User: How does this starting design, a 94-residue minibinder, sit on the Era-type G domain of the GTP-binding protein ERG from Antirrhinum majus?

Starting design: MSANERAVARALEVNEGVNARVQLAALLVIVYNLGYLMTAAGERDLLRRYRAVAREFNRLAREFRRTGRVDARAARQLGRDARRLFERYERYVN

Target: KSLSVGIIGAPNAGKSALTNYIVGTKVSAVSRKTNTTTHEVLGVLTKRDTQICFFDTPGLMLKKSGIPYNDIKVRNESGWSSITLYDVLIVIFDVHRHLTRPDSRVVRLIERVGSVSSTSQKRVLCMNKVDLVTKKNDLVKVAKEFKDLPGYERHFMVSGLKGYGLKDLAQYLTEQAVK

Predicted structure:
């Protein structure tokens, strides 16, 4: 069995920390500040007969990114068309930053991904860095904010640093793996 | 070794033992980074070979978007072609 997982989020949303915790080995954090020229394998989780591969999706950053074109009409770039290639798409955001310094571009990204048509892809929303949120009622408010958002099968509240919620996420992903 | 070169090398290693859909995702990483590398190199034969690899990837991706399936033999062949192209690139730059 195997599964491809695309992870989408702003540079500081915690993609690497989440992946590191789930995989249990160091994930190469190739992303640099404002560097959007690379697309990479973030990590591989192997359990018995199941392999889950995690991919960073640089074409979905809110900042402009380009692959050089010259006489090669390479249509390798529509970051939005490429997100349908993954079996599962994880959209991750920093819930603590959302509560303290909200960024409407993050919300627009979440909504836009949810609106992309796909016949077989499953999408989940990960509210990351819940360990930094001191008032539990604030997490309830954020959950309500995104409750009716179309295009997401599940919502997870997680901490990539502390591991909160990551066992449930990993179990969900394992259940999605197919032959 | 540049970040793009490392990304290609790692993705080529992932292909072993995975199903064709996961192979397609790994091939996306490879084709994306090879596009940058081949364009930067600017060498006519490398670019021609890259176009063939990119065309085949796009064909498999379109088929997958339409049907939800990937031709496993074609995906494996593309992985081999991409590896050969990357090796040719490495000889050119070294």
């Amino acid at each position: 069995k195997s599964l491809s997982v695309g992870i989408i989020g702003a540079p500081n949303a915690g993609k690497s920390a989440l992946t590191n915790y789930i995989v249990g080995t160091k994930v190469s954090a190739v992303s640099r500040k404002t560097n959007t020229t690379t697309h990479e394998v973030l990590g591989v989780l192997t359990k018995r007969d199941t392999q889950i591969c995690f991919f960073d999706t640089p074409g979905l950053m809110l900042k402009k990114s380009g692959i050089p074109y010259n006489d090669i009409k390479v249509r390798n770039e529509s970051g939005w068309s490429s997100i349908t290639l993954y079996d599962v798409l994880i959209v991750i955001f920093d819930v603590h930053r959302h509560l303290t310094r909200p960024d409407s571009r993050v919300v627009r990204l979440i909504e836009r991904v949810g609106s992309v048509s796909s016949t077989s892809q499953k999408r989940v929303l990960c509210m990351n860095k819940v360990d930094l949120v001191t008032k539990k009622n604030d997490l309830v408010k954020v959950a309500k904010e995104f409750k009716d958002l179309p295009g997401y099968e599940r919502h997870f509240m997680v901490s990539g640093l502390k591991g909160y919620g990551l066992k449930d996420l990993a179990q969900y992903l394992t259940e999605q793996a197919v032959k | 070794m540049s970040a793009n070169e490392r990304a290609v090398a790692r993705a080529l290693e992932v292909n072993e033992g995975v199903n064709a859909r996961v192979q397609l995702a790994a091939l996306l990483v490879i084709v994306y980074n090879l596009g940058y590398l081949m364009t930067a190199a600017g060498e006519r034969d490398l670019l021609r070979r890259y176009r063939a690899v990119a065309r085949e990837f796009n064909r498999l991706a379109r088929e997958f978007r339409r049907t939800g399936r990937v031709d496993a033999r074609a995906a494996r062949q593309l992985g081999r072609d991409a590896r050969r192209l990357f090796e040719r690139y490495e000889r050119y730059v070294n």

Expert: Mainly through its second helix. Binder Val22, Ala25, Ala26 and Val29 cover target strand residues including Cys53 and Phe55. Binder Arg21 forms a salt bridge with target Asp87, and binder Asn33 hydrogen-bonds to the target's His39 backbone. All structures and outcomes here are computed predictions, untested by experiment.

User: What does changing binder arginine 10 to tyrosine do?

Expert: It ranks about level with the reference, meaning the best design so far, and is not kept. In the first helix, arginine grazes target Val41, whereas tyrosine packs against it and target Ala29. Binder Val14 loses Val41, however, perhaps offsetting the gain.

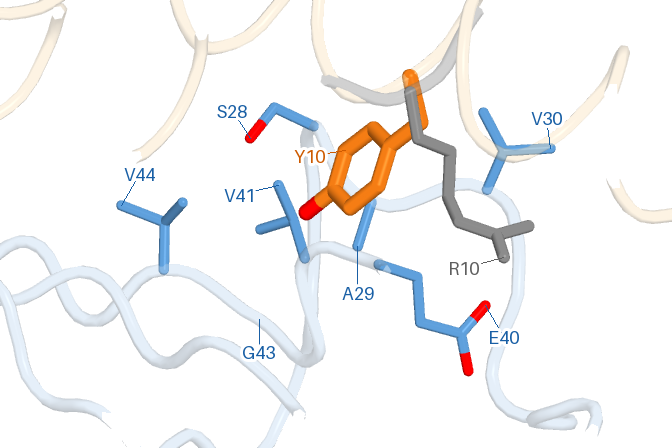
Arginine 10 (gray) to tyrosine (orange), with target residues in blue, including Ala29 and Val41. Throughout, dashed lines are the polar contacts of just the one model drawn; some don't hold up in repeat predictions, and the text doesn't count them.

User: And asparagine 19 to tyrosine, alanine 26 to glycine and arginine 65 to tryptophan together?

Expert: That design is far less likely to bind, by the model. Originally, the binder's loop residue Asn19 hydrogen-bonds to target Ser2, and its Ala26 meets target Phe55. Glycine may weaken the helix, but the variant cannot be placed reliably, and no single replacement can be blamed.

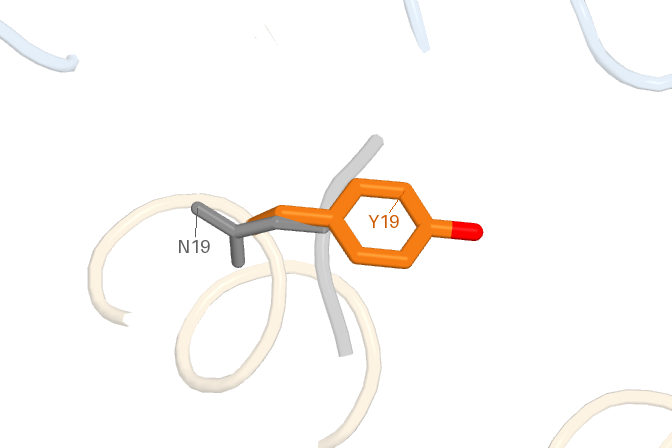
Asparagine 19 to tyrosine, with the old binder overlaid on the new pose and no target residue close enough to draw.

User: What about asparagine 19 to glutamine, valine 22 to lysine and asparagine 58 to tryptophan?

Expert: These rank far worse, again without a dependable pose. Binder Val22 normally nestles against target Ser2, Leu3, Ser4 and Cys53. Burying a charge there could be costly, though this round does not isolate it.

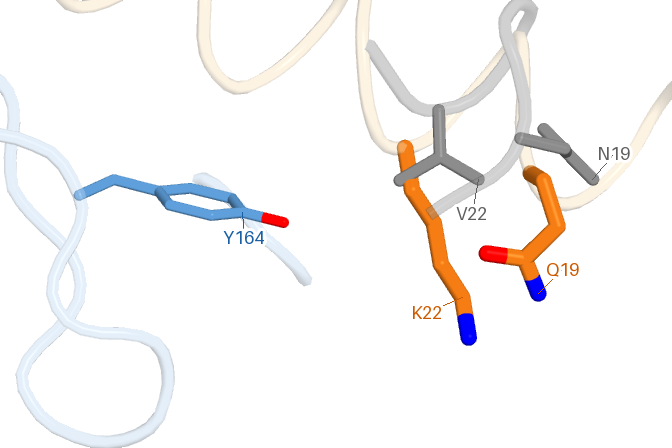
Valine 22 to lysine and asparagine 19 to glutamine, with target Tyr164 and the old binder overlaid on the new pose.

User: How does tyrosine 32 to leucine fare?

Expert: It underperforms in silico. The second-helix tyrosine lies against target Thr37, His39, Pro58 and Ile67. Leucine keeps His39 but meets target Ile72 and Arg75 as the binder shifts, suggesting that the broad ring helps seat it.

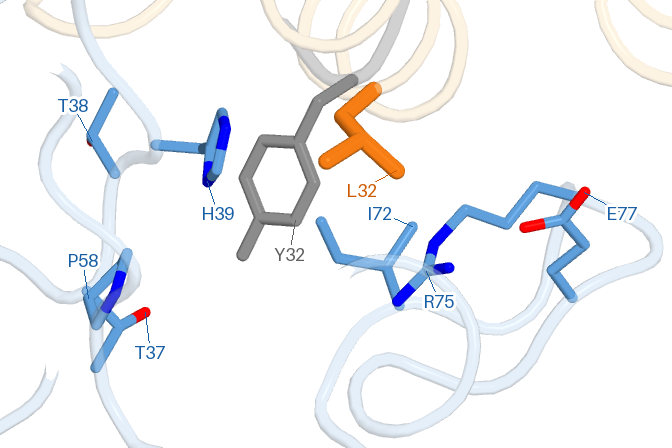
Tyrosine 32 to leucine, with target His39, Pro58, Ile72 and Arg75.

User: And asparagine 33 to leucine?

Expert: It ranks worse. Leucine cannot reproduce the amide's hydrogen bond to the target's His39 backbone, and touches target Thr36 in a shifted pose. That bond probably helps align the helix.

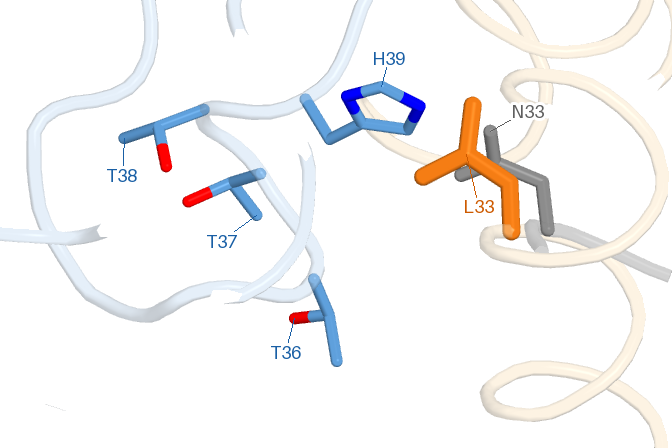
Asparagine 33 to leucine, with target Thr36 and His39.

User: What about leucine 28 to asparagine?

Expert: This ranks slightly better and becomes the reference. From the second helix, leucine contacts target His39 and Leu85, while asparagine keeps only Leu85. These contacts do not explain the gain.

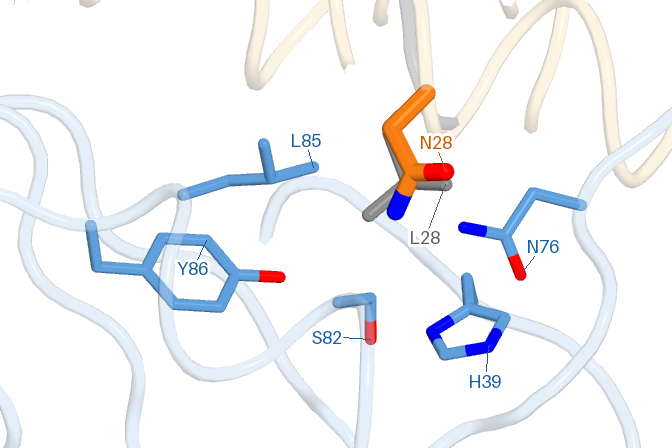
Leucine 28 to asparagine, with target His39 and Leu85.

User: On that background, what does arginine 10 to tyrosine do?

Expert: Now it outperforms the reference in silico and is carried forward. Arginine rests on target Val41. Tyrosine adds packing with target Val30 and Arg32, plus a hydrogen bond to the Val30 backbone. Given the first round, the value of its ring and hydroxyl seems to depend on context.

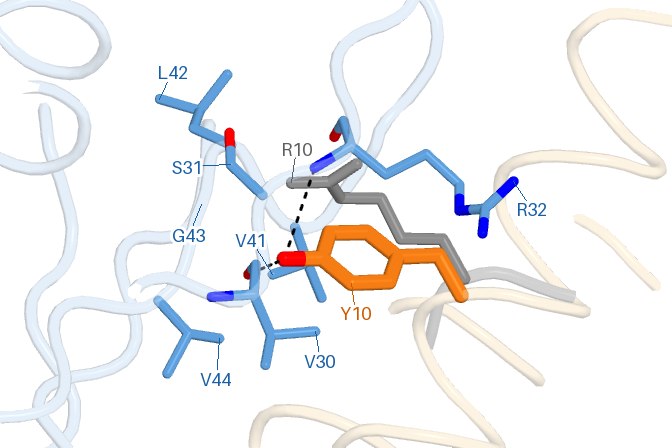
Arginine 10 to tyrosine, with target Val30, Arg32 and Val41.

User: How about asparagine 4 to aspartate, valine 31 to serine and threonine 39 to asparagine?

Expert: By the model, this combination is less likely to bind. Binder position 39 trades target Tyr69 for Asn70 and Ile72, while positions 4 and 31 still make little or no contact. Binder Asn19 loses its hydrogen bond to target Ser2, but the responsible replacement is unclear.

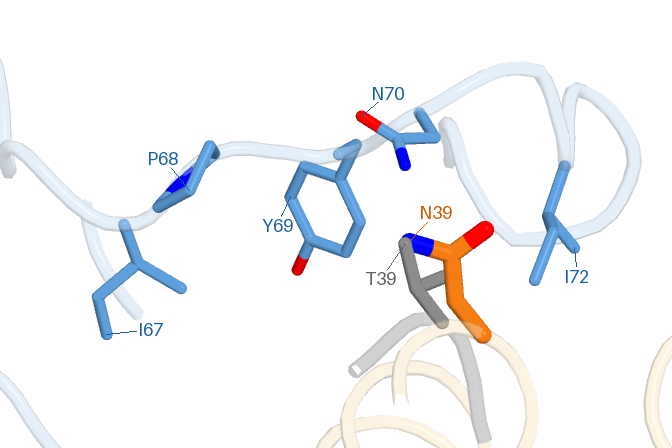
Threonine 39 to asparagine, with target Tyr69, Asn70 and Ile72.

User: And asparagine 15 to phenylalanine, valine 22 to threonine and threonine 39 to asparagine?

Expert: Together they rank slightly better, and all join the reference. Threonine, shaped like valine, retains target Ser4 and Cys53 while its hydroxyl bonds to target Ser2. Binder Asn39 moves from target Tyr69 to Val74, and position 15 still has no lasting contact. The credit cannot be divided.

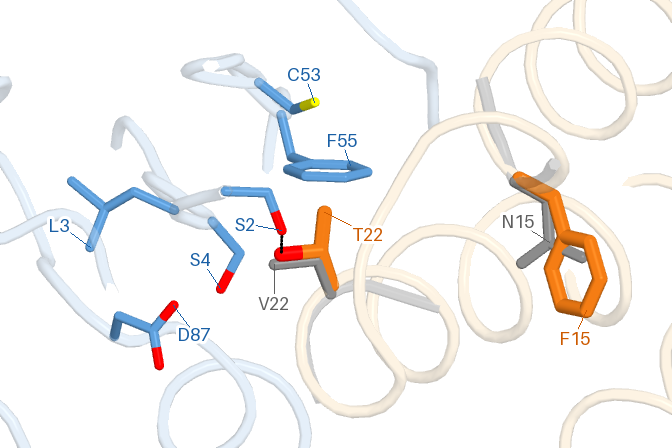
Valine 22 to threonine and asparagine 15 to phenylalanine, with target Ser2, Ser4 and Cys53.

User: What happens with asparagine 58 to arginine?

Expert: The ranking hardly moves, so the reference stands. This third-helix asparagine only brushes target Asn76 and Glu77, and arginine finds no steady partner, suggesting a peripheral position.

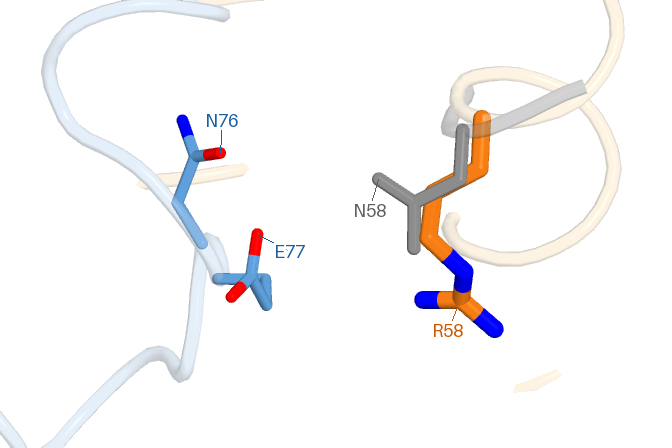
Asparagine 58 to arginine, with target Asn76 and Glu77.

User: What about reverting tyrosine 10 to arginine?

Expert: It performs about equally in silico, and tyrosine stays. Both touch target Val41, and arginine swaps tyrosine's hydrogen bond to the target's Arg32 backbone for one to Ser31. Either apparently serves on this background.

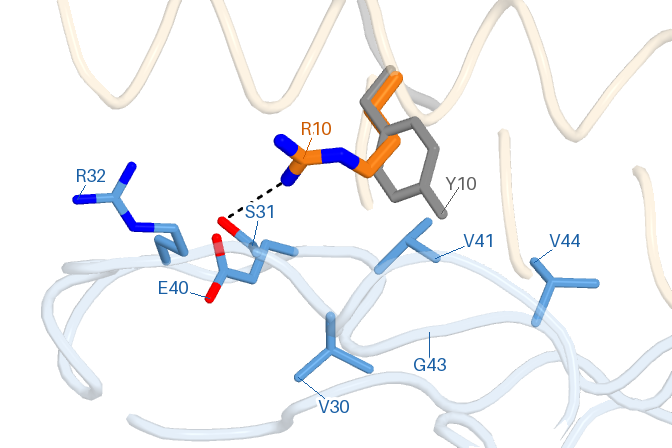
Tyrosine 10 to arginine, with target Ser31, Arg32 and Val41.

User: And alanine 61 to arginine?

Expert: It is about as likely to bind, by the model, and is not adopted. The third-helix alanine scarcely reaches the target, while arginine meets target Leu85 and bonds to the Asn76 backbone. Binder Arg65 loses its salt bridge to target Glu77, possibly cancelling the benefit.

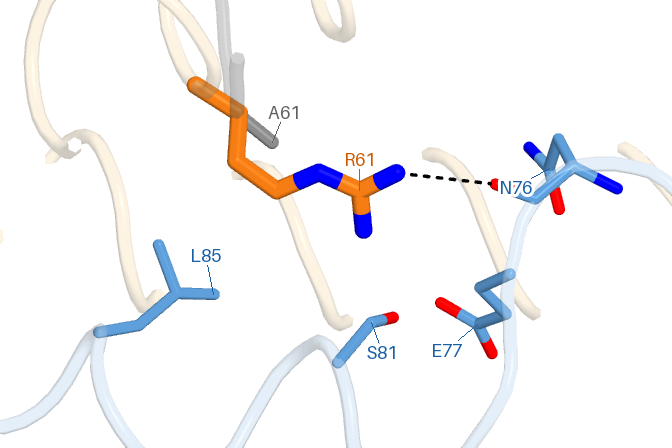
Alanine 61 to arginine, with target Asn76, Glu77 and Leu85.

User: How does valine 18 to leucine do?

Expert: It ranks worse. This loop residue keeps target Gln51 but exchanges Ser2 for Cys53, and neighboring binder Asn19 loses hydrogen bonds to target Ser2 and Lys179. The longer side chain may displace the loop.

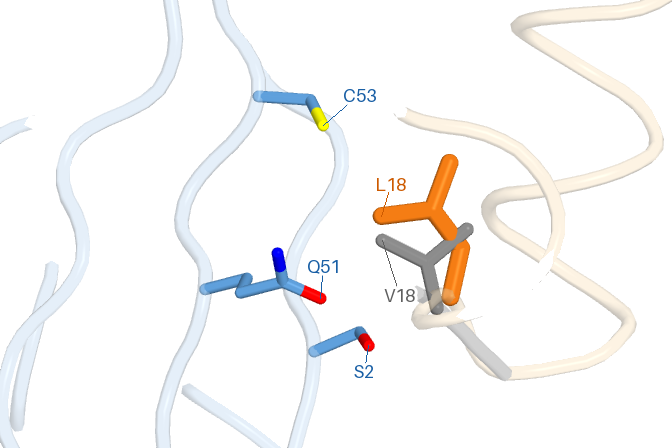
Valine 18 to leucine, with target Ser2, Gln51 and Cys53.

User: What about arginine 6 to tryptophan, tyrosine 10 to glutamate and alanine 25 to leucine?

Expert: The set underperforms by a wide margin in silico. Tryptophan only skims the target, and glutamate forms a salt bridge with target Arg32 but gives up Val41. Leucine adds target Ser4 and Leu85 to alanine's partners, Phe55 and Tyr86, while the binder's loop loses contacts. Crowding at position 25 is plausible but not isolated.

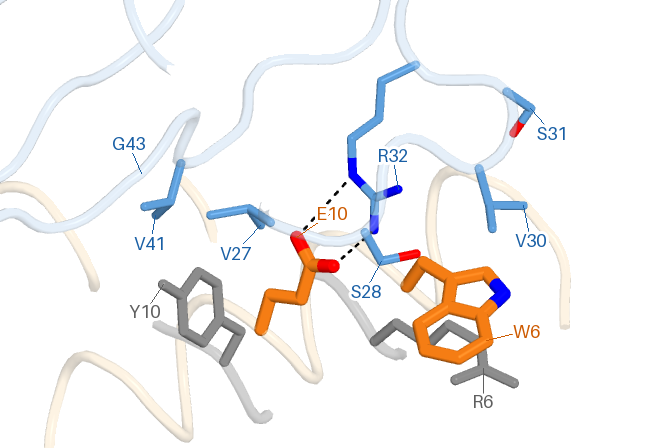
Tyrosine 10 to glutamate and arginine 6 to tryptophan, with target Val30, Arg32 and Val41.

User: And phenylalanine 57 to threonine?

Expert: It ranks much the same, leaving the reference unchanged. The third-helix ring leans on target Glu77 and threonine holds no contact, so that packing appears dispensable.

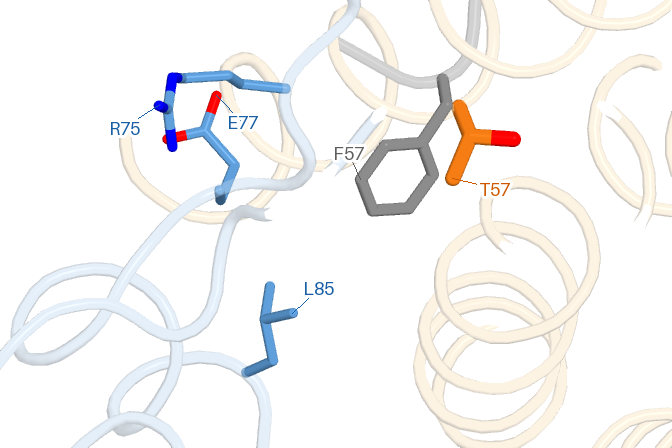
Phenylalanine 57 to threonine, with target Arg75, Glu77 and Leu85.

User: What do asparagine 28 to leucine, valine 29 to isoleucine and tyrosine 50 to phenylalanine do?

Expert: They make the design less likely to bind, by the model. In the current reference, binder Asn28 hydrogen-bonds to target His39 and Arg75, whereas leucine meets target Pro58. Isoleucine and phenylalanine keep the earlier contacts and add target Pro58 and Ile72, respectively. Extra packing may not repay lost polar bonds, though the replacements cannot be separated.

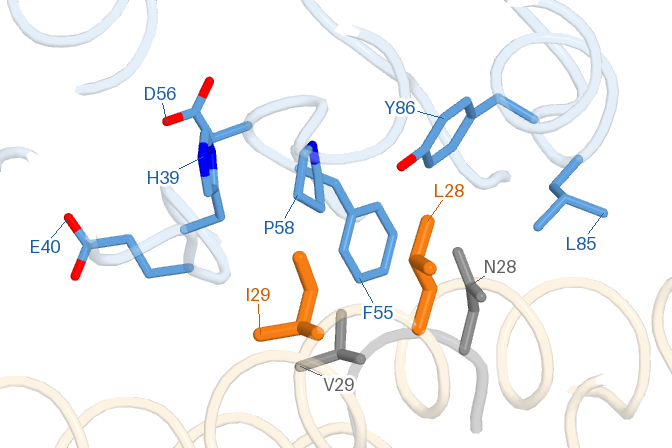
Valine 29 to isoleucine and asparagine 28 to leucine, with target His39, Phe55 and Pro58.

User: Which design is best overall?

Expert: The one carrying Tyr10, Phe15, Thr22, Asn28 and Asn39. It ranks far better than the start, with a confidently predicted interface.

Final design: MSANERAVAYALEVFEGVNARTQLAALNVIVYNLGYLMNAAGERDLLRRYRAVAREFNRLAREFRRTGRVDARAARQLGRDARRLFERYERYVN

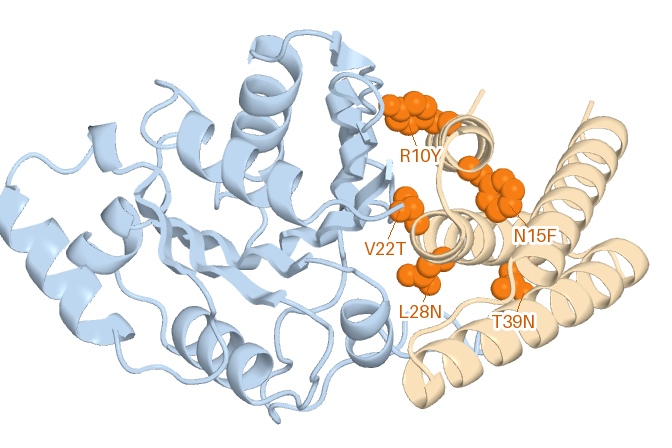
The final complex, with the target pale blue, the binder pale orange and side chains that differ from the start as orange spheres.

User: What does this target want from a binder?

Expert: The predictions favor a helix with compact nonpolar side chains, binder Ala25 and Val29, over target Phe55. Polar binder residues surround them: Arg21 pairs with target Asp87, Thr22 with Ser2, Asn28 with His39 and Arg75, and Asn33 with the His39 backbone. They also favor the binder's aromatic Tyr32 and a loop holding Val18 and Asn19 by the target's chain ends. Binder position 10 accepts tyrosine or arginine, while the single replacements at 57, 58 and 61 matter little.

They disfavor leucine at binder positions 18, 32 and 33. Lysine at 22, leucine at 25 and glycine at 26 are also suspect, though each appears only alongside other replacements.